User: The target is a helix-turn-helix domain-containing protein from Phascolarctobacterium, and the starting design is a 76-residue minibinder.

Target: MMPIEDIKRNFSETLKAIMQKHGKTQGDLVKDLNFRQATVSDWLNGKKYPRMDKIEKLANYFDISINELLLQSVTVPVPASSSLSLTQQEETHIKKYRQLDADGKEEIDDIIDVKLAKLQRKAEEDVESLG

Starting design: SKEEKKERRIKKAKERLEELMKLVKKAGSPEQKELAALIGISYVINQSQIFEEGGSDEDLDELDEEYLAKARKAVA

Here is the predicted structure of the unmutated complex.
Amino acid sequence: MMPIEDIKRNFSETLKAIMQKHGKTQGDLVKDLNFRQATVSDWLNGKKYPRMDKIEKLANYFDISINELLLQSVTVPVPASSSLSLTQQEETHIKKYRQLDADGKEEIDDIIDVKLAKLQRKAEEDVESLG
Amino acid sequence: SKEEKKERRIKKAKERLEELMKLVKKAGSPEQKELAALIGISYVINQSQIFEEGGSDEDLDELDEEYLAKARKAVA
Repeated sequence: MMPIEDIKRNFSETLKAIMQKHGKTQGDLVKDLNFRQATVSDWLNGKKYPRMDKIEKLANYFDISINELLLQSVTVPVPASSSLSLTQQEETHIKKYRQLDADGKEEIDDIIDVKLAKLQRKAEEDVESLG
Repeated sequence: SKEEKKERRIKKAKERLEELMKLVKKAGSPEQKELAALIGISYVINQSQIFEEGGSDEDLDELDEEYLAKARKAVA
């Protein structure tokens, strides 16, 4: 498991990005979701991580899944130079994916699901070995 | 003692994390397993935050009840 401080920082960055994408400000979250201004500020500054009831409200507000909201907070950040290279790689991957027929797309989707499940199982095994 | 109280809280947090991880193992879909794991991470972080802020035993019990209910719902 990543250090808690890194998880809080990653959530802050994810929340800022989602807010920018949807044209929402800190004041909008306070007003629309009845959050306290200090609470939203703490999330945006990486000082606190939200409880599940707050996470559910944020996900519903932005019309995204809880997984989409939280997953990047627990992944290792990619360096900036890798982000530029990764952006090109993402475009290339999307172009290749679009060329696949429905069967090929389904097969790729299945592989992605298997890889994600393996990562979660490994994280569970690491926690059990600590316990 | 202060050290004994800290040790007890760490042990309780580990027990709750283990319970949540058992729910992850029972989840049917990859998405449900992912969600249950994310709930577990949120639990650990929020438990630590309440403890560091000097939160009451009632605050910690409230967190435990909330997160166990959310985890069970996520894998139902």

How does the design sit on the target?

Reply: Every structure and binding outcome here comes from computation, not experiment. The binder's second helix lays Leu35, Leu38, Ile39, Ile41 and Ile45 against a largely hydrophobic surface that includes target Ile4, Ile7, Tyr49, Met52, Ile66, Leu70, Leu71 and Val74. Binder Ser42, Asn46 and Gln49 hydrogen-bond to the backbone of a target loop at Tyr49 and Pro50. From the third helix, Tyr67 rests against target Met52, while Glu66 and Lys70 form salt bridges with target Arg51 and Glu56, respectively. Each swap is judged against the incumbent, the best design so far.

User: Does the Ser42Tyr variant hold onto the target as well as before?

Reply: No, it is predicted to hold on far less well. Ser42, in the second helix, fits against target Tyr49 and bonds to the backbone of Pro50. With tyrosine, no reliable bound arrangement emerges, possibly because the ring has no room beside the loop.

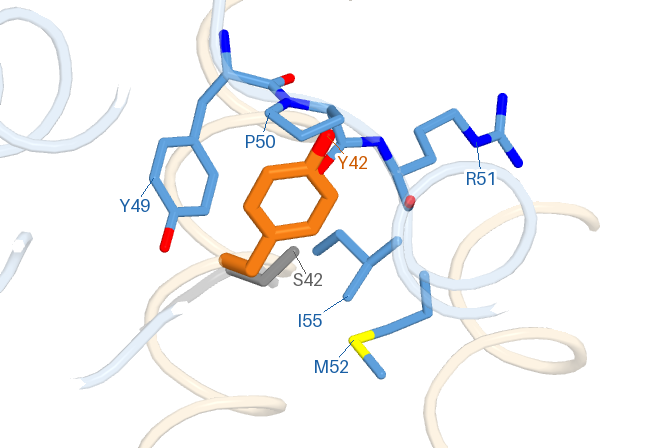
Ser42Tyr overlaid on the earlier pose, with the old side chain gray, the new one orange, and target Tyr49, Pro50, Arg51, Met52 and Ile55 blue. Only one of the repeated predictions is pictured each time, with dashes for its possible hydrogen bonds; some don't hold up in repeat predictions, and the text doesn't count them.

User: If the incumbent acquires Lys33Leu, which way does binding move?

Reply: Downward, by the prediction. Neither side chain at this second-helix position keeps contact with the target. Binder Ile41 loses its contact with target Met1, but the contacts do not show how the swap causes that.

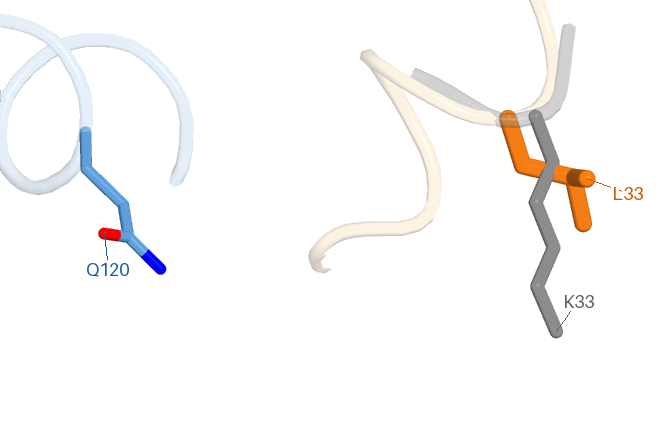
Lys33Leu, shown with target Gln120.

User: Should Lys25Thr be considered a gain-of-binding variant?

Reply: No, predicted binding is about the same, so the incumbent stays. This position lies in the first helix, away from the interface, and neither lysine nor threonine engages the target.

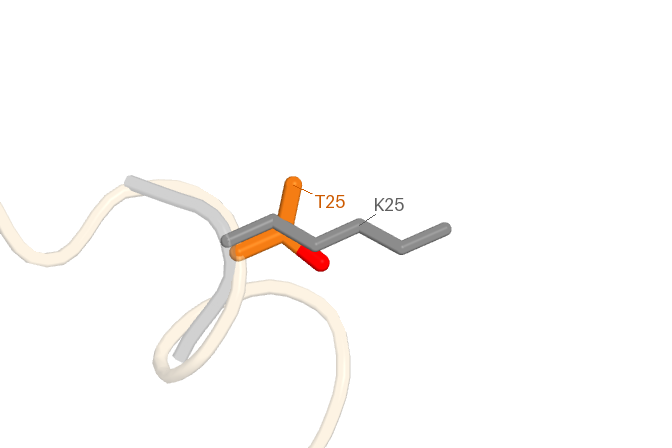
Lys25Thr, with no target residue near enough to draw.

User: Does Gln49Glu tend to improve or spoil binding?

Reply: It tends to spoil predicted binding. Gln49, in the second helix, lies against target Lys8 and Lys48 and bonds to the backbone of Tyr49. Glutamate trades these for a salt bridge with Lys8, apparently a poor exchange. Binder Ile41 also gains contact with target Ile7 and loses Met1.

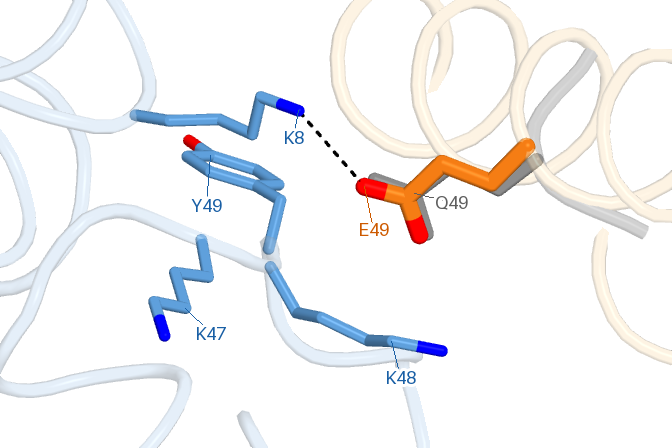
Gln49Glu beside target Lys8, Lys47, Lys48 and Tyr49.

User: Does Ile45Asn reduce the binder's affinity?

Reply: Yes, it sharply reduces predicted affinity. Ile45, in the second helix, nestles among target Ile4, Ile7 and Tyr49, whereas the variant cannot be placed with confidence. A polar amide is probably ill suited to this greasy patch.

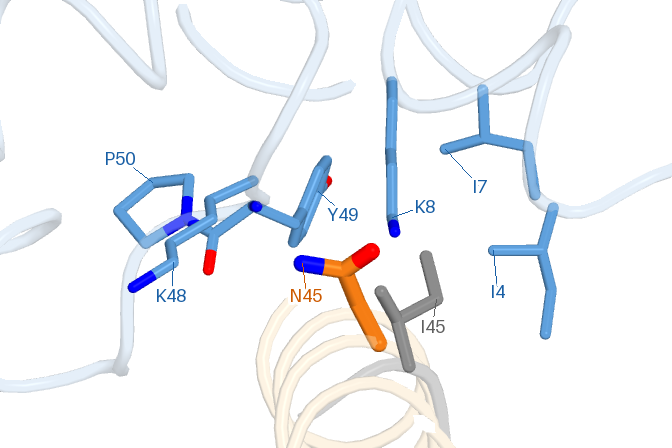
Ile45Asn overlaid on the earlier pose, among target Ile4, Ile7, Lys8 and Tyr49.

User: Does the Ser42Gly variant represent an improvement?

Reply: Yes, a predicted improvement, and it becomes the incumbent. Glycine gives up serine's hydrogen bond to target Pro50 and only grazes Tyr49. Taken with the tyrosine result, this suggests that leaving room for the target loop matters more here than the bond does.

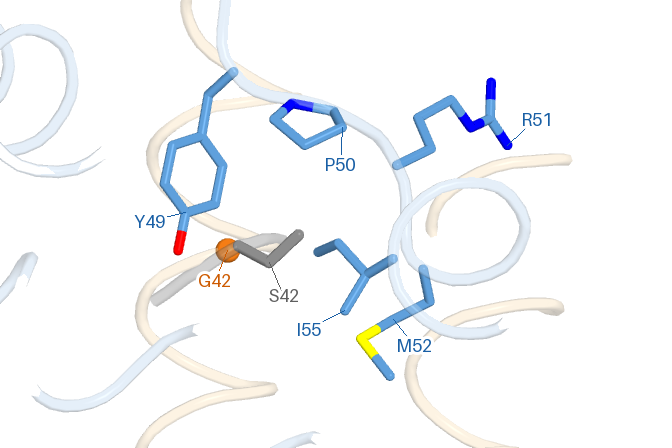
Ser42Gly beside target Tyr49, Pro50, Arg51, Met52 and Ile55.

User: Does the Lys70Tyr variant hold on as well as the incumbent?

Reply: Yes, and it is predicted to hold on better, so Tyr70 is carried forward with Gly42. Like lysine, this third-helix tyrosine lies against target Met52 and Glu56, but it offers Glu56 a hydrogen bond, while binder Lys73 takes over the salt bridge. The benefit may come from adding an aromatic surface without sacrificing the charge pair.

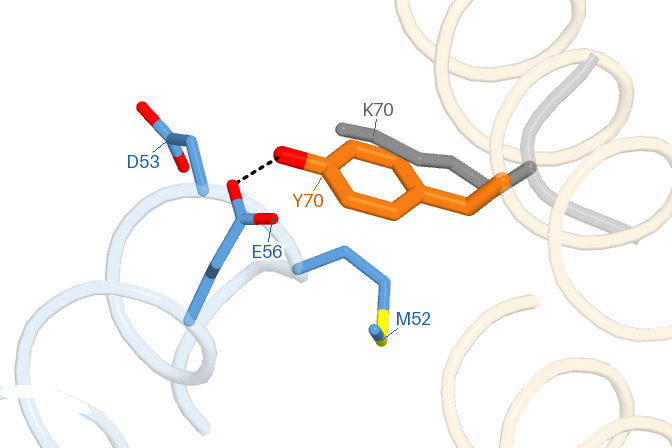
Lys70Tyr beside target Met52, Asp53 and Glu56.

User: Suppose this incumbent acquires Gln49Glu. Which way does binding move?

Reply: Downward again, according to the prediction. This time glutamate keeps the packing with target Lys8 and the backbone bond to Tyr49, and adds the Lys8 salt bridge. Elsewhere, binder Val44 gains contact with target Met1, but binder Asn46 and Glu66 lose their bonds to the backbone of target Pro50 and Asp53. Both glutamate variants lose contact with target Lys48, which may be part of the cost.

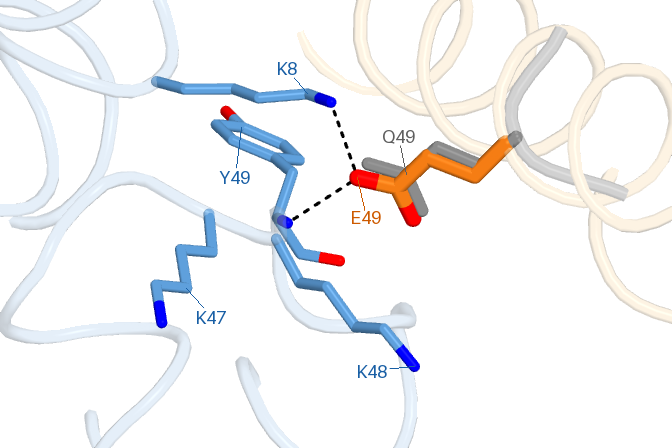
Gln49Glu, shown with target Lys8, Lys47, Lys48 and Tyr49.

User: Does Gln47Pro count as a gain-of-binding variant?

Reply: No, it is predicted to lose binding heavily. Gln47 has no lasting contact with the target, yet the variant has no dependable bound position. Proline lacks a backbone amide hydrogen and probably disrupts the second helix, which carries much of the interface.

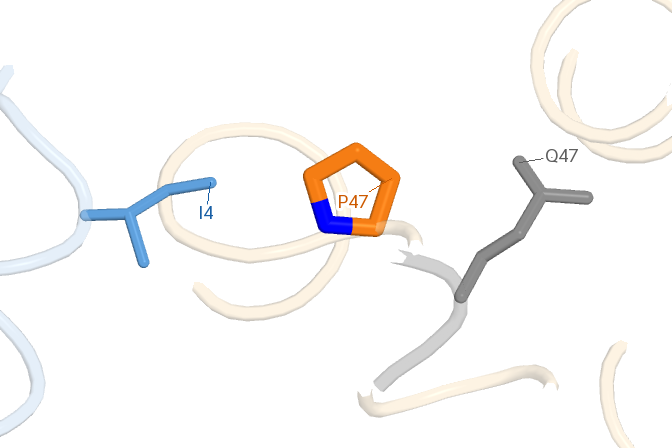
Gln47Pro overlaid on the earlier pose, with target Ile4.

User: Is Glu66Lys likely to improve binding or spoil it?

Reply: It is expected to spoil it badly. Glu66, in the third helix, pairs with target Arg51 and bonds to the backbone of Asp53, despite that residue's like charge. Lysine keeps neither interaction, and binder Tyr67 loses its packing and hydrogen bond with target Met52. Repulsion from Arg51 is a plausible cause.

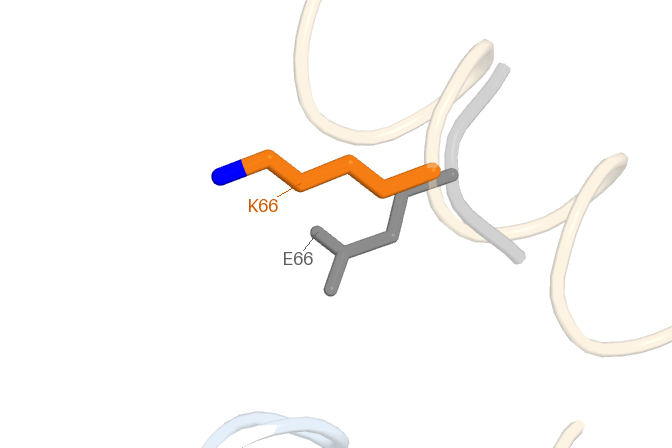
Glu66Lys, with no target residue near enough to draw.

User: Does Ile45Gly reduce affinity for the target?

Reply: Yes, computed affinity falls steeply. Glycine removes the side chain that meets target Ile4, Ile7 and Tyr49, and no trustworthy complex results. As with asparagine, the likely problem is lost hydrophobic packing, perhaps compounded by a floppier helix.

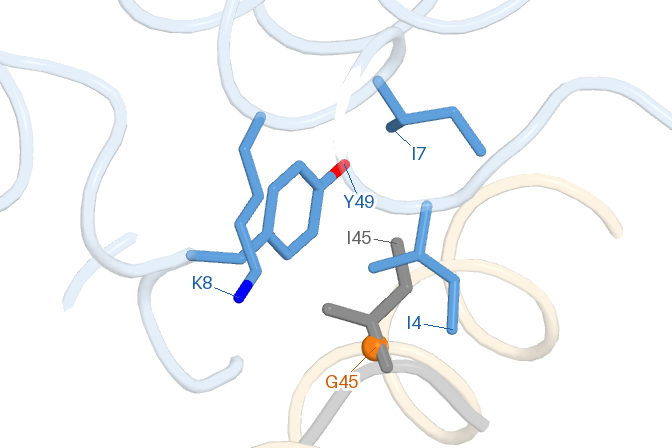
Ile45Gly overlaid on the earlier pose, with target Ile4, Ile7, Lys8 and Tyr49.

User: Is the Leu63Met variant an improvement in binding?

Reply: No, a predicted regression. Both side chains reach from the third helix to target Arg51, so the contacts do not explain the difference.

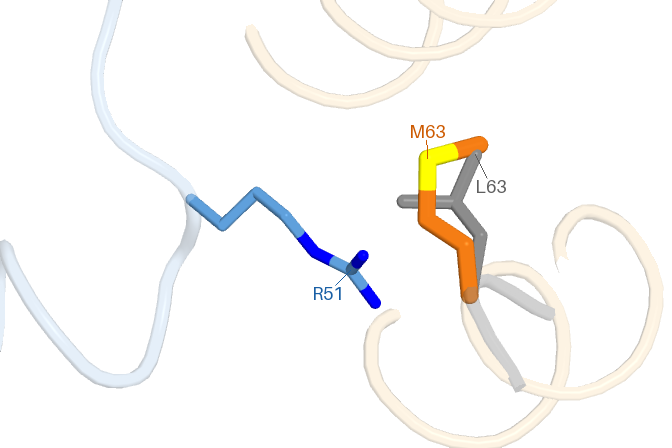
Leu63Met beside target Arg51.

User: With Gly40Ala, does the binder hold on as well as before?

Reply: Yes, and even better in the prediction, so Ala40 joins Gly42 and Tyr70 in the incumbent. Neither glycine nor alanine here makes a persistent target contact. Alanine favors helical structure, so it may help by steadying the second helix.

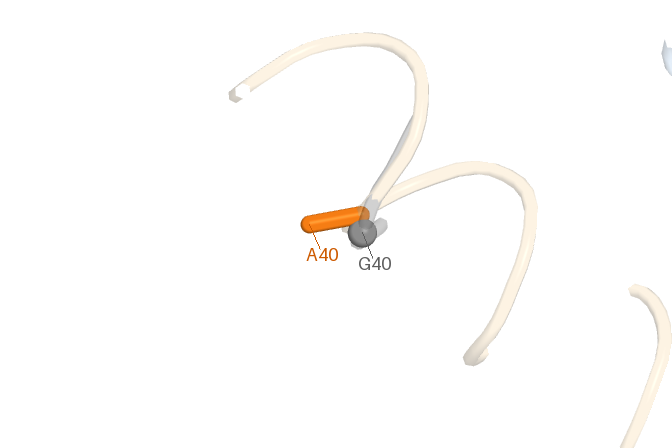
Gly40Ala, with no target residue near enough to draw.

User: If the incumbent takes on Ile45Met, where does binding go?

Reply: Modelled binding goes down. Methionine still meets target Ile4, Ile7 and Tyr49 and also reaches Lys8, but binder Gln49 loses its own Lys8 contact and its backbone bond to Tyr49. Staying hydrophobic may be why it fares less badly than asparagine or glycine, though its length seems to crowd a useful neighbor.

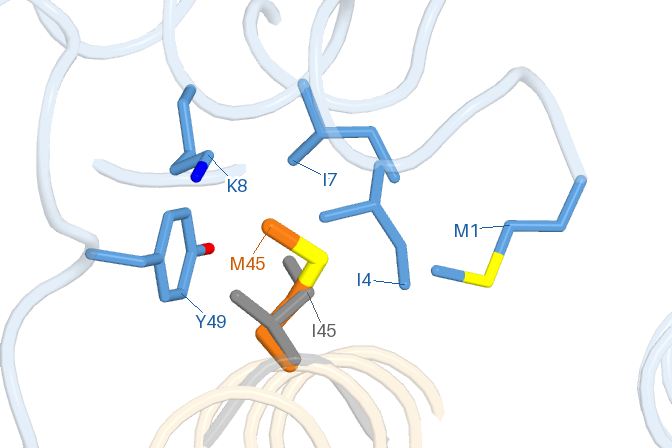
Ile45Met among target Met1, Ile4, Ile7, Lys8 and Tyr49.

User: Should Leu38Ile be considered a gain-of-binding variant?

Reply: No, it shows a large predicted loss. Leu38, in the second helix, spans target Leu70, Leu71 and Val74, while isoleucine reaches only Leu70. Binder Glu34 and Gln49 also lose their packing with target Leu71 and Lys8, respectively. Isoleucine is similarly greasy but branches nearer the backbone, so shape is the probable issue.

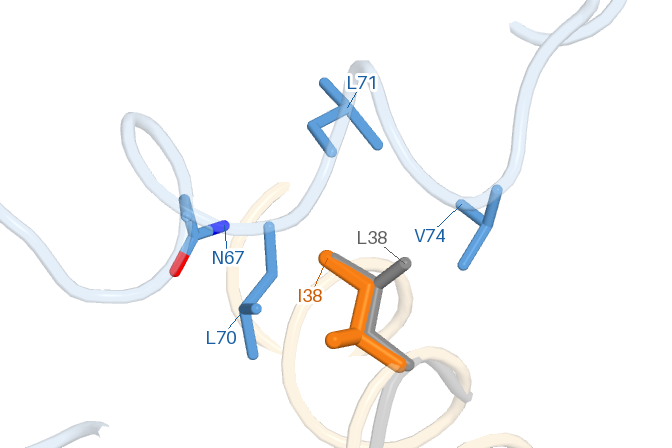
Leu38Ile beside target Asn67, Leu70, Leu71 and Val74.

User: Does the Val44Ala swap tend to improve or spoil binding?

Reply: It tends to spoil it, by a wide predicted margin. Val44, in the second helix, only brushes target Met1 and Ile4. Alanine loses even that, and the binder shifts on the target. Valine may help seat the helix, though such light contacts hardly explain so large an effect.

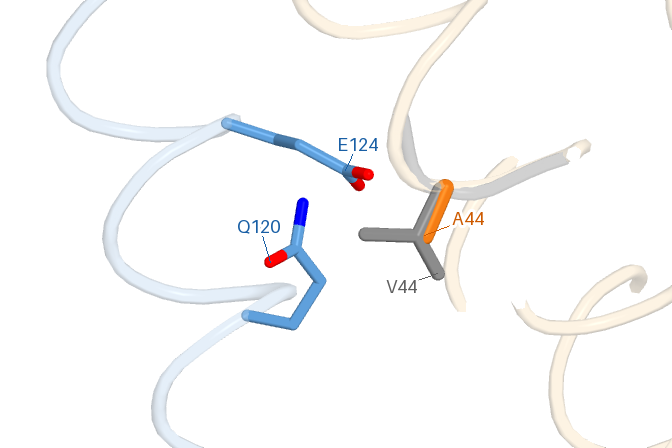
Val44Ala, with the old binder overlaid on the new pose and target Gln120 and Glu124 drawn.

User: Does Glu31Lys reduce the binder's affinity?

Reply: No, it leaves predicted affinity about as it is, and the swap is not kept. This second-helix position bonds to target Asn67 through its own backbone, which works with either side chain and probably explains the tolerance for a reversed charge.

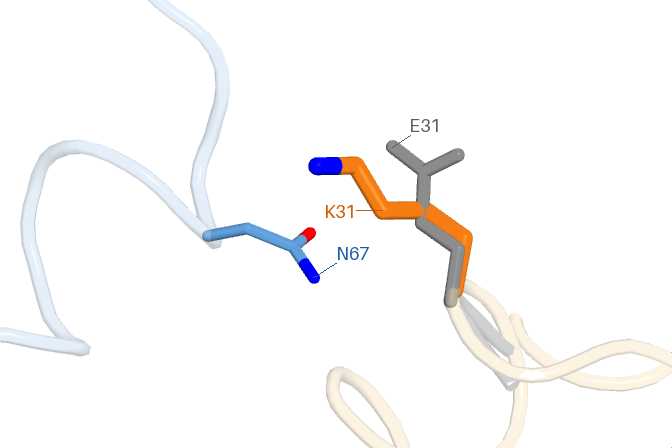
Glu31Lys beside target Asn67.

User: Which design comes out best overall?

Reply: The one carrying Gly40Ala, Ser42Gly and Lys70Tyr. It is predicted to bind far better than the starting design, with a confidently modelled interface.

Final design: SKEEKKERRIKKAKERLEELMKLVKKAGSPEQKELAALIAIGYVINQSQIFEEGGSDEDLDELDEEYLAYARKAVA

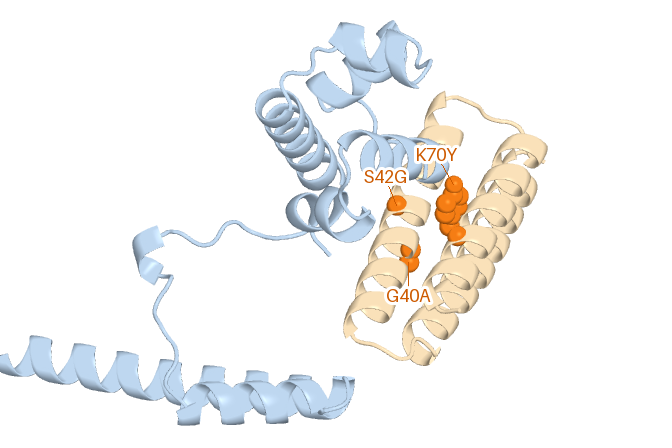
The whole final complex, with the target pale blue, the binder pale orange, and the side chains that differ from the start as orange spheres.

User: What does this target want from a binder?

Reply: The predictions favor a helix with precisely shaped hydrophobic side chains: leucine at binder position 38 against target Leu70, Leu71 and Val74, and isoleucine at 45 against target Ile4, Ile7 and Tyr49, with valine beside it at 44. They prefer glycine at 42, facing the target loop, but alanine at 40, which makes no target contact.

Around that core, they favor neutral glutamine at binder position 49, glutamate at 66 to pair with target Arg51, and leucine at 63 against the same arginine. Tyrosine suits position 70, covering target Met52 and Glu56 while binder Lys73 supplies the salt bridge. Binder Asn46 and Tyr67 bond to the target's backbone, though no swap tests them directly.

The predictions argue against bulk at 42, a polar, absent or longer side chain at 45, isoleucine at 38, trimming 44, negative charge at 49, positive charge at 66, and proline within the second helix. Even conservative swaps deserve caution, because this surface appears to select for shape as much as for hydrophobicity.